Researcher: How can a helical minibinder cover exposed aromatic rings while satisfying the acidic and backbone groups around them? That is the problem on this DUF4258 domain-containing protein from Bacillaceae.

Target: MANVMETKFECNNQKECNRKKSRWEELQEKYCPLGQKELDDFISDTSSGRAKVRFDKHFHKRSLERSISVHDVKDVVWYGWVIERNKTAKSTSILILGYVGRNYRPLHVVFDTLNENEWVAVTVTAYDPNSHAWKWNENFDKRVCFCNPENNE

Starting binder: MSEDFVDRAVEVVEENEDEDPEVVVEKVEELIEELKDSEDPEDEIFRNRLRQNVAAIRYKLERGKSVKASKLLKALLEDLLKRR

Backbone model:
Amino acid sequence: MANVMETKFECNNQKECNRKKSRWEELQEKYCPLGQKELDDFISDTSSGRAKVRFDKHFHKRSLERSISVHDVKDVVWYGWVIERNKTAKSTSILILGYVGRNYRPLHVVFDTLNENEWVAVTVTAYDPNSHAWKWNENFDKRVCFCNPENNE
Amino acid sequence: MSEDFVDRAVEVVEENEDEDPEVVVEKVEELIEELKDSEDPEDEIFRNRLRQNVAAIRYKLERGKSVKASKLLKALLEDLLKRR
């Protein structure tokens, strides 16, 4: 049975992807709760006027290309949940999944959270019907493939 | 956390297991509306978790994927039972 909305990329190194998935799940079991607490605190601070969301200069171009509004991104902050948190010596980023609008469009929004009083929306990905879904499970909350589809092409 | 709301969410999903997924989701959405009046921070977190689950289920329903919506409802029930 064909699914016209489904992206048809097949993983060509499933053993390695399964290993990376297991590693990713171990890390995010530890780090997602921290990110969720940071999001909960940020919501509280935003409600009291102590914190805000900012958009970097490239975000607006990407959002127009994907028909994503500032309101949609703010809805992801208010009603979404953290599915990935990465921290380096120079940055902390949080990936939030939310379903926005009357069509419940799935969005991934990455925030730079280095400044706890000002979160910067850095990237956004919309999954209603696009090819980016192949790296994520059908609920868009777990990574399932780590292949690079541009490899050899 | 308000254990009453978790118990009520379980009741909604379990007692309506045979209904169309959209009917079950509508009843969960009614519970979400009741939760908005709570001042307990744990209830707000629970409300957001329910809203996220409902939105994922409605995404499937909007695209005619009722079997997958039912699977998500069953996963929601399992999650709720762990919280009791």

Modeller: All structures and outcomes here come from comparing predictions, not from measurement. The binder starts with helix 3 across the target's Tyr79, Trp81, Tyr99 and Tyr104. Each trial mutates the template, the best binder so far.

Researcher: What comes of arginine 51 to glycine, arginine 63 to proline and lysine 68 to isoleucine?

Modeller: The variant is predicted to bind worse. The original residues meet the target's Tyr79, Asn103 and Glu138 respectively, and no reliable pose remains. Glycine and proline may also destabilize helix 3.

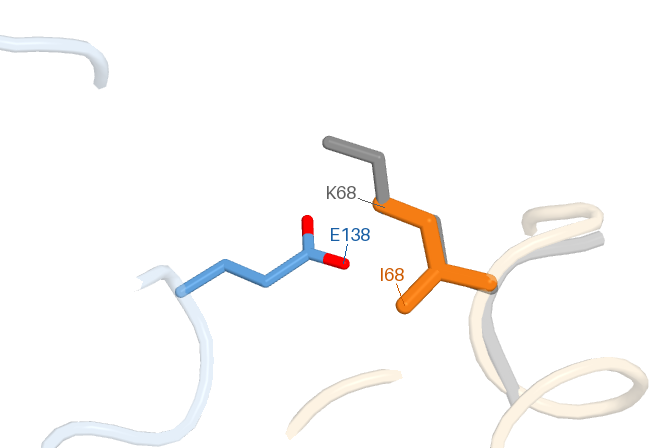
Lysine 68 to isoleucine, overlaid on the template pose near target Glu138, with the old side chain gray, the new orange and the target blue. Throughout, dashed lines are the polar contacts of just the one model drawn; the text counts only contacts that most of the models share.

Researcher: And arginine 51 and glutamine 52 both to tryptophan, with arginine 63 to histidine?

Modeller: That is predicted to impair binding. Arg51 and Gln52 rest against the target's Tyr79 and Trp81. Bulky rings may not fit, though their placement is uncertain.

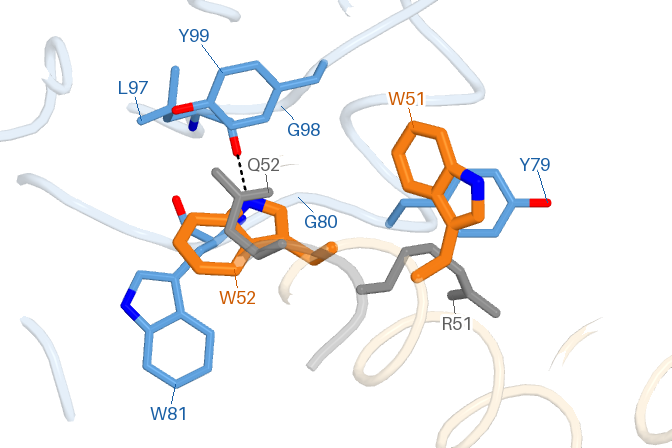
Glutamine 52 and arginine 51 to tryptophan, near target Tyr79 and Trp81.

Researcher: Arginine 51 to isoleucine, glutamine 52 to aspartate and lysine 60 to threonine?

Modeller: Predicted binding is worse, with no clear docking. Lys60 hydrogen-bonds to the target's Glu138 backbone, which threonine may be too short to reach.

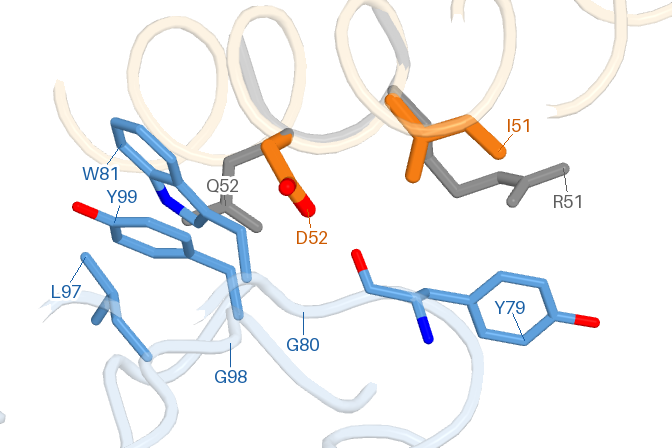
Glutamine 52 to aspartate and arginine 51 to isoleucine, overlaid near target Tyr79 and Trp81.

Researcher: What about alanine 55 to valine with tyrosine 59 to tryptophan?

Modeller: The pair is predicted to impair binding. Tyr59 nestles among the target's Tyr99, Tyr104, Pro106 and Phe140, and Ala55 grazes the same tyrosines. Crowding could explain why the variant finds no definite position.

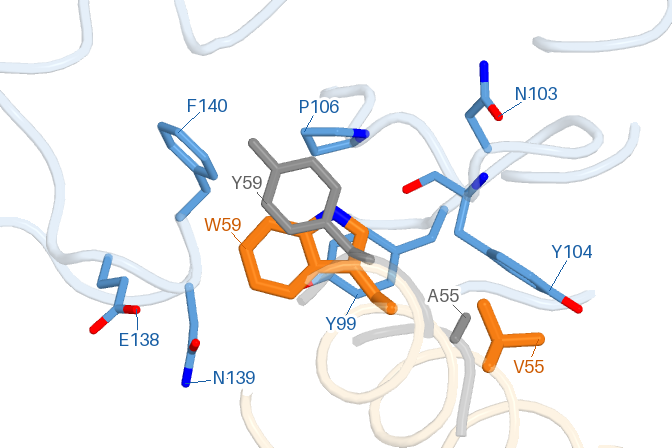
Tyrosine 59 to tryptophan and alanine 55 to valine, near target Tyr99 and Tyr104.

Researcher: Asparagine 48 to tyrosine, glutamine 52 to valine and lysine 60 to glutamine?

Modeller: This design is predicted to bind worse. It alters the residues touching the target's Trp81 and Glu138 backbone, but without a trustworthy pose the cause is unclear.

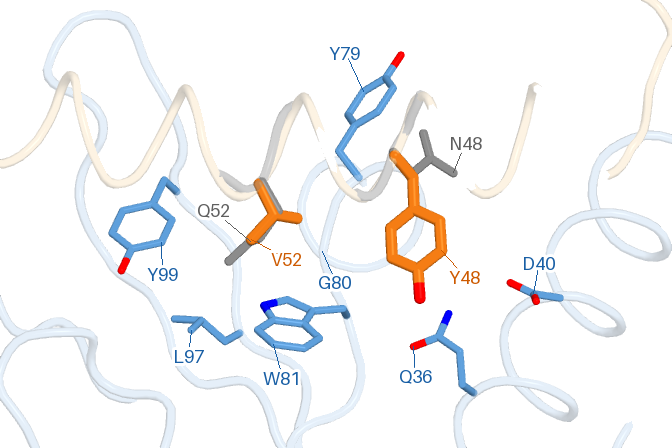
Glutamine 52 to valine and asparagine 48 to tyrosine, overlaid near target Tyr79 and Trp81.

Researcher: Glutamate 29 to isoleucine, arginine 49 to glutamate and alanine 55 to glycine?

Modeller: Worse binding is predicted, and the docking is unresolved. Glu29, on helix 2, has no stable contact, while Arg49 lies against the target's Gln36. Charge reversal or a more flexible helix could be responsible.

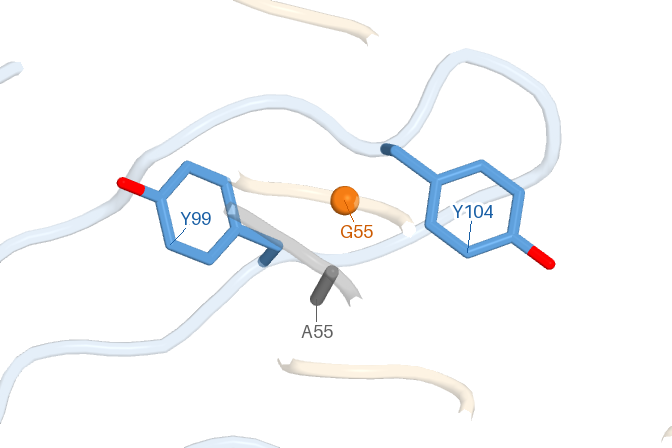
Alanine 55 to glycine, near target Tyr99 and Tyr104.

Researcher: How do glutamate 62 to lysine and lysine 65 to isoleucine fare?

Modeller: They are predicted to impair binding. Glu62 only brushes the target's Arg102, Asn103 and Tyr104, and loop residue Lys65 has no lasting partner, so the contacts don't explain why the pose becomes uncertain.

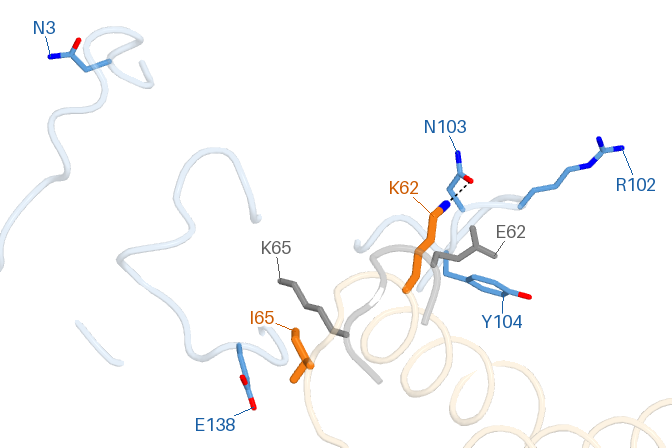
Glutamate 62 to lysine and lysine 65 to isoleucine, near target Arg102, Asn103 and Glu138.

Researcher: Asparagine 48 to lysine, asparagine 53 to arginine and lysine 68 to alanine?

Modeller: This variant is predicted to bind far better and becomes the template. Where the asparagines made little or no contact, Lys48 lies against the target's Tyr79 and Arg53 against its Trp81, plausibly because long cationic side chains suit aromatic rings. On helix 4, Ala68 gives up the salt bridge to target Glu138 but still touches it, and its backbone hydrogen-bonds to target Asn139.

Elsewhere, Arg49 gains the target's Trp78 backbone and Tyr79, and Gln52 moves from target Trp81 to Gly98, while Arg51 and Arg63 lose their partners. No single mutation can take the credit.

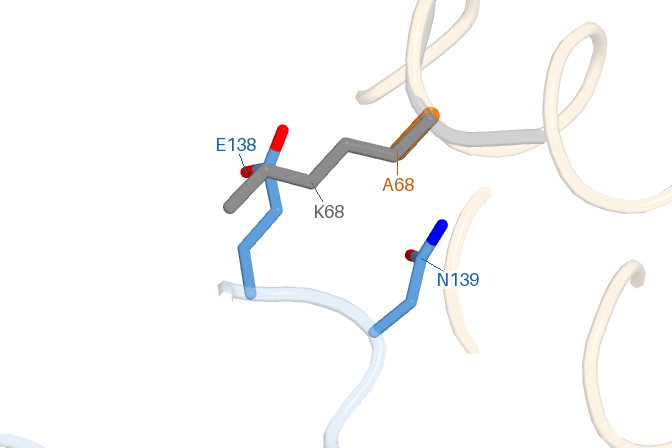
Lysine 68 to alanine near target Glu138 and Asn139, with the old binder overlaid on the new pose.

Researcher: From there, arginine 49 to leucine, arginine 53 to tryptophan and lysine 60 to histidine?

Modeller: Predicted binding is far worse, with no dependable pose. In the template, Arg49 forms a salt bridge with the target's Asp40 and a hydrogen bond to its Trp78 backbone. Leucine's side chain can make neither.

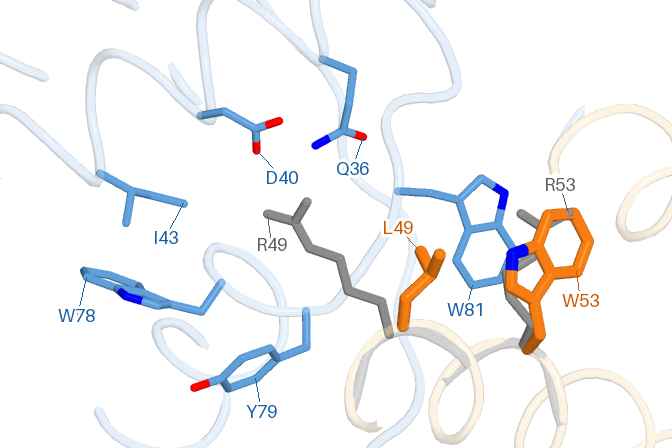
Arginine 49 to leucine and arginine 53 to tryptophan, overlaid near target Asp40 and Trp81.

Researcher: Arginine 49 to phenylalanine with glutamine 52 to serine?

Modeller: These are predicted to impair binding severely, leaving the placement uncertain. Phenylalanine cannot keep the salt bridge, and serine may fall short of the target's Tyr99 backbone, where Gln52 hydrogen-bonds.

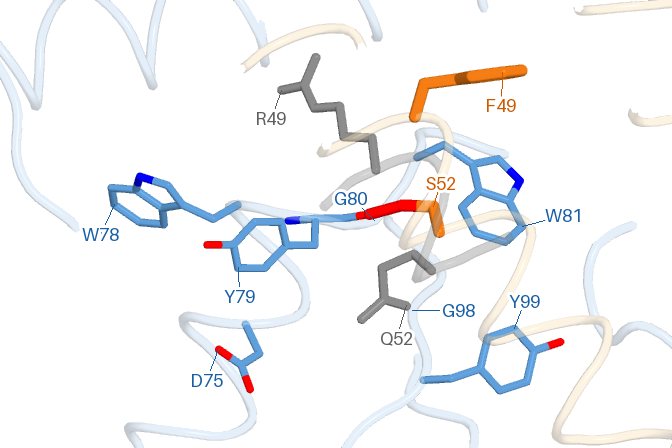
Glutamine 52 to serine and arginine 49 to phenylalanine, near target Tyr79 and Tyr99.

Researcher: And arginine 49 to tyrosine with arginine 53 to glutamate?

Modeller: The design is predicted to bind much worse and has no settled pose. Removing positive charge near the target's Asp40 and putting a carboxylate by its Trp81 are both plausible causes.

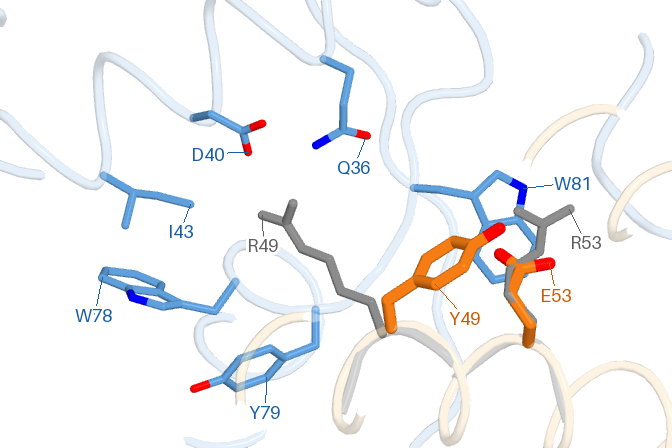
Arginine 49 to tyrosine and arginine 53 to glutamate, overlaid near target Asp40 and Trp81.

Researcher: Arginine 58 to lysine and lysine 60 to glutamine?

Modeller: Together they are predicted to improve binding, and both join the template. Lys58 keeps the contact with target Tyr104. Gln60 retains the hydrogen bond to the target's Glu138 backbone and adds one to its Asn139, which lysine only rested against. That bond may help, but Gln60 also appears in the unfavorable fifth trial, on another template, and is never tested alone.

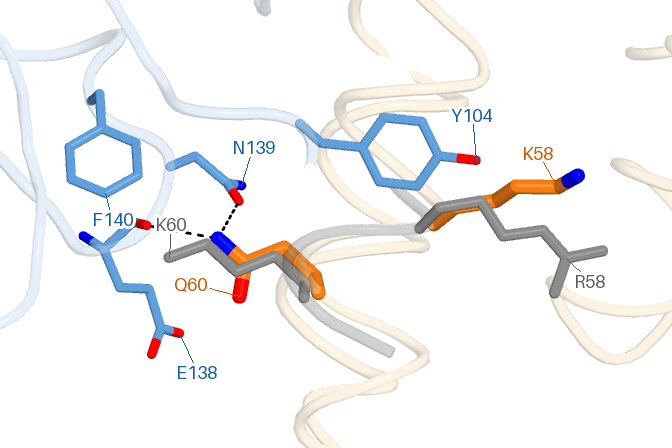
Lysine 60 to glutamine and arginine 58 to lysine, near target Tyr104, Glu138 and Asn139.

Researcher: Arginine 53 to glutamine, tyrosine 59 to glutamate and lysine 65 to leucine?

Modeller: Far worse binding is predicted, without a credible docking. Glutamate probably suits Tyr59's aromatic surroundings poorly, leucine cannot make the salt bridge Lys65 now forms with target Glu138, and glutamine may cover target Trp81 less well.

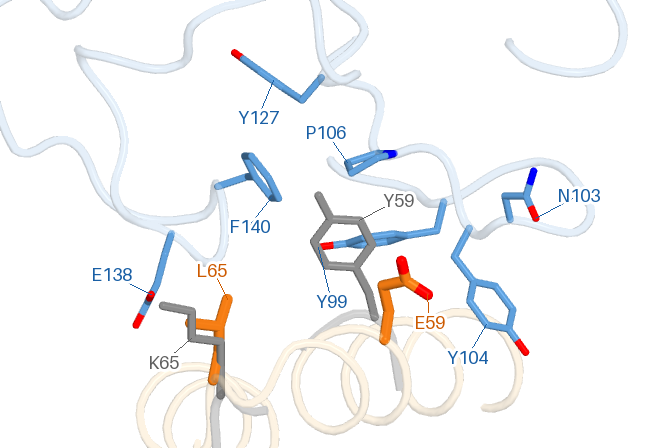
Tyrosine 59 to glutamate and lysine 65 to leucine, overlaid near target Tyr104, Glu138 and Phe140.

Researcher: Arginine 49 to valine, glutamine 52 to arginine and alanine 56 to serine?

Modeller: They are predicted to impair binding greatly. The binder shifts: Val49 grazes the target's Asn103 and Tyr104, Arg52 meets its Tyr99 and Tyr104, and Ser56 hydrogen-bonds to its Tyr104, whereas Ala56 sat against its Tyr99. These contacts apparently cannot replace Arg49's anchoring.

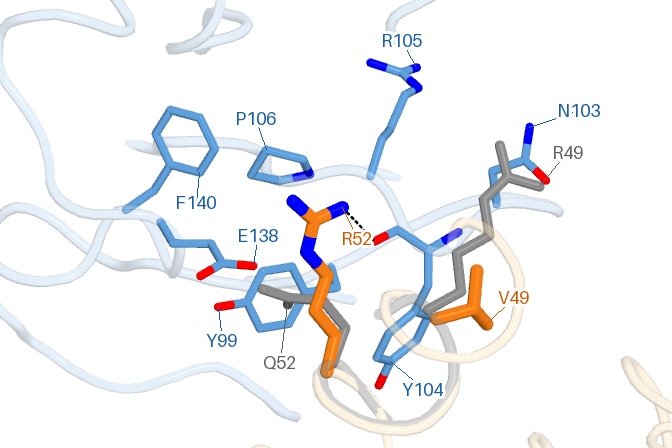
Glutamine 52 to arginine and arginine 49 to valine near target Tyr99 and Tyr104, with the old binder overlaid on the new pose.

Researcher: Isoleucine 45 to valine, glutamine 52 to phenylalanine and arginine 83 to tyrosine?

Modeller: That variant is predicted to bind worse. Binder position 45 still skims target Tyr79, and 83 stays unengaged. Phe52 touches the target's Asp75, Val76, Tyr79, Gly98 and Val100, but target Tyr99 loses both its backbone hydrogen bond and its packing with Ala55. Broader contact seemingly doesn't repay those losses.

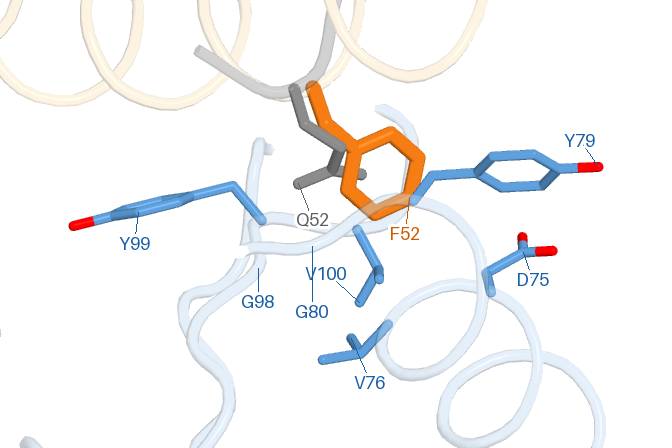
Glutamine 52 to phenylalanine, near target Val76, Tyr79 and Tyr99.

Researcher: Glutamine 52 to leucine and tyrosine 59 to lysine?

Modeller: Predicted binding is much worse, with no firm pose. Leucine lacks the amide that bonds to target Tyr99, and lysine puts a flexible charge where a ring sat. Either could matter.

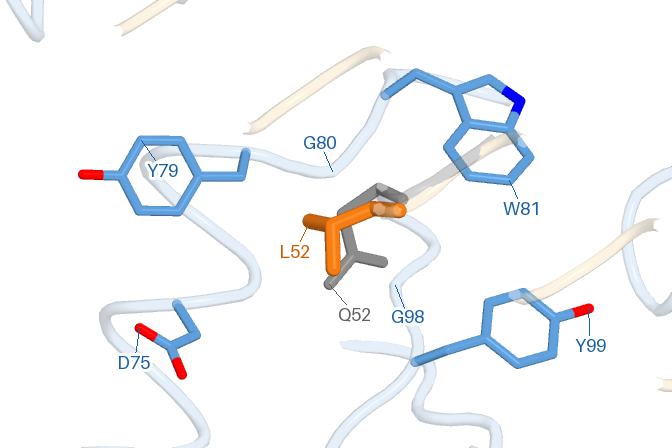
Glutamine 52 to leucine, overlaid near target Tyr79, Gly98 and Tyr99.

Researcher: Which design is best overall?

Modeller: The one carrying Lys48, Arg53, Lys58, Gln60 and Ala68. It has a confidently modelled interface and is predicted to bind far better than the start.

Its sequence: MSEDFVDRAVEVVEENEDEDPEVVVEKVEELIEELKDSEDPEDEIFRKRLRQRVAAIKYQLERGKSVAASKLLKALLEDLLKRR

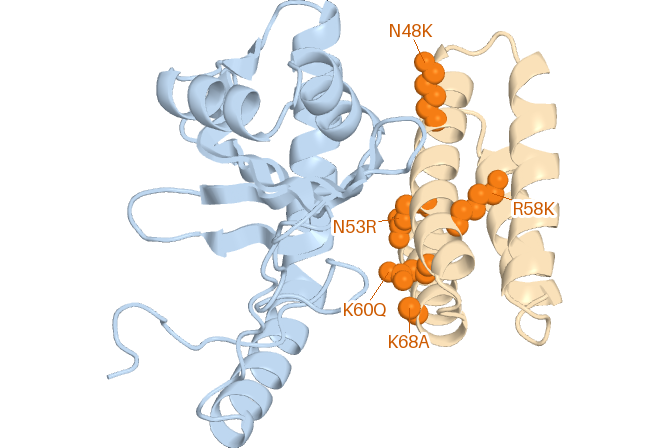
The final complex, with the target pale blue, the binder pale orange and side chains changed from the start as orange spheres.

Researcher: So what does this target want?

Modeller: The predictions favor a helix presenting long cationic side chains to the target's rings: Lys48 and Arg49 to Tyr79, Arg53 to Trp81, and Lys58 to Tyr104, with Arg49 also pairing with target Asp40. They favor Tyr59 among the target's Tyr99, Tyr104, Pro106 and Phe140, beside small alanines at binder positions 55 and 56. Gln52 and Gln60 supply hydrogen bonds to the target's backbone, while Lys65 and Ala68 engage its Glu138–Asn139 loop.

They disfavor replacing the binder's Arg49, Gln52, Arg53 or Tyr59, including trading polar contacts for hydrophobic bulk. Since every trial combines mutations, each of these preferences remains an inference.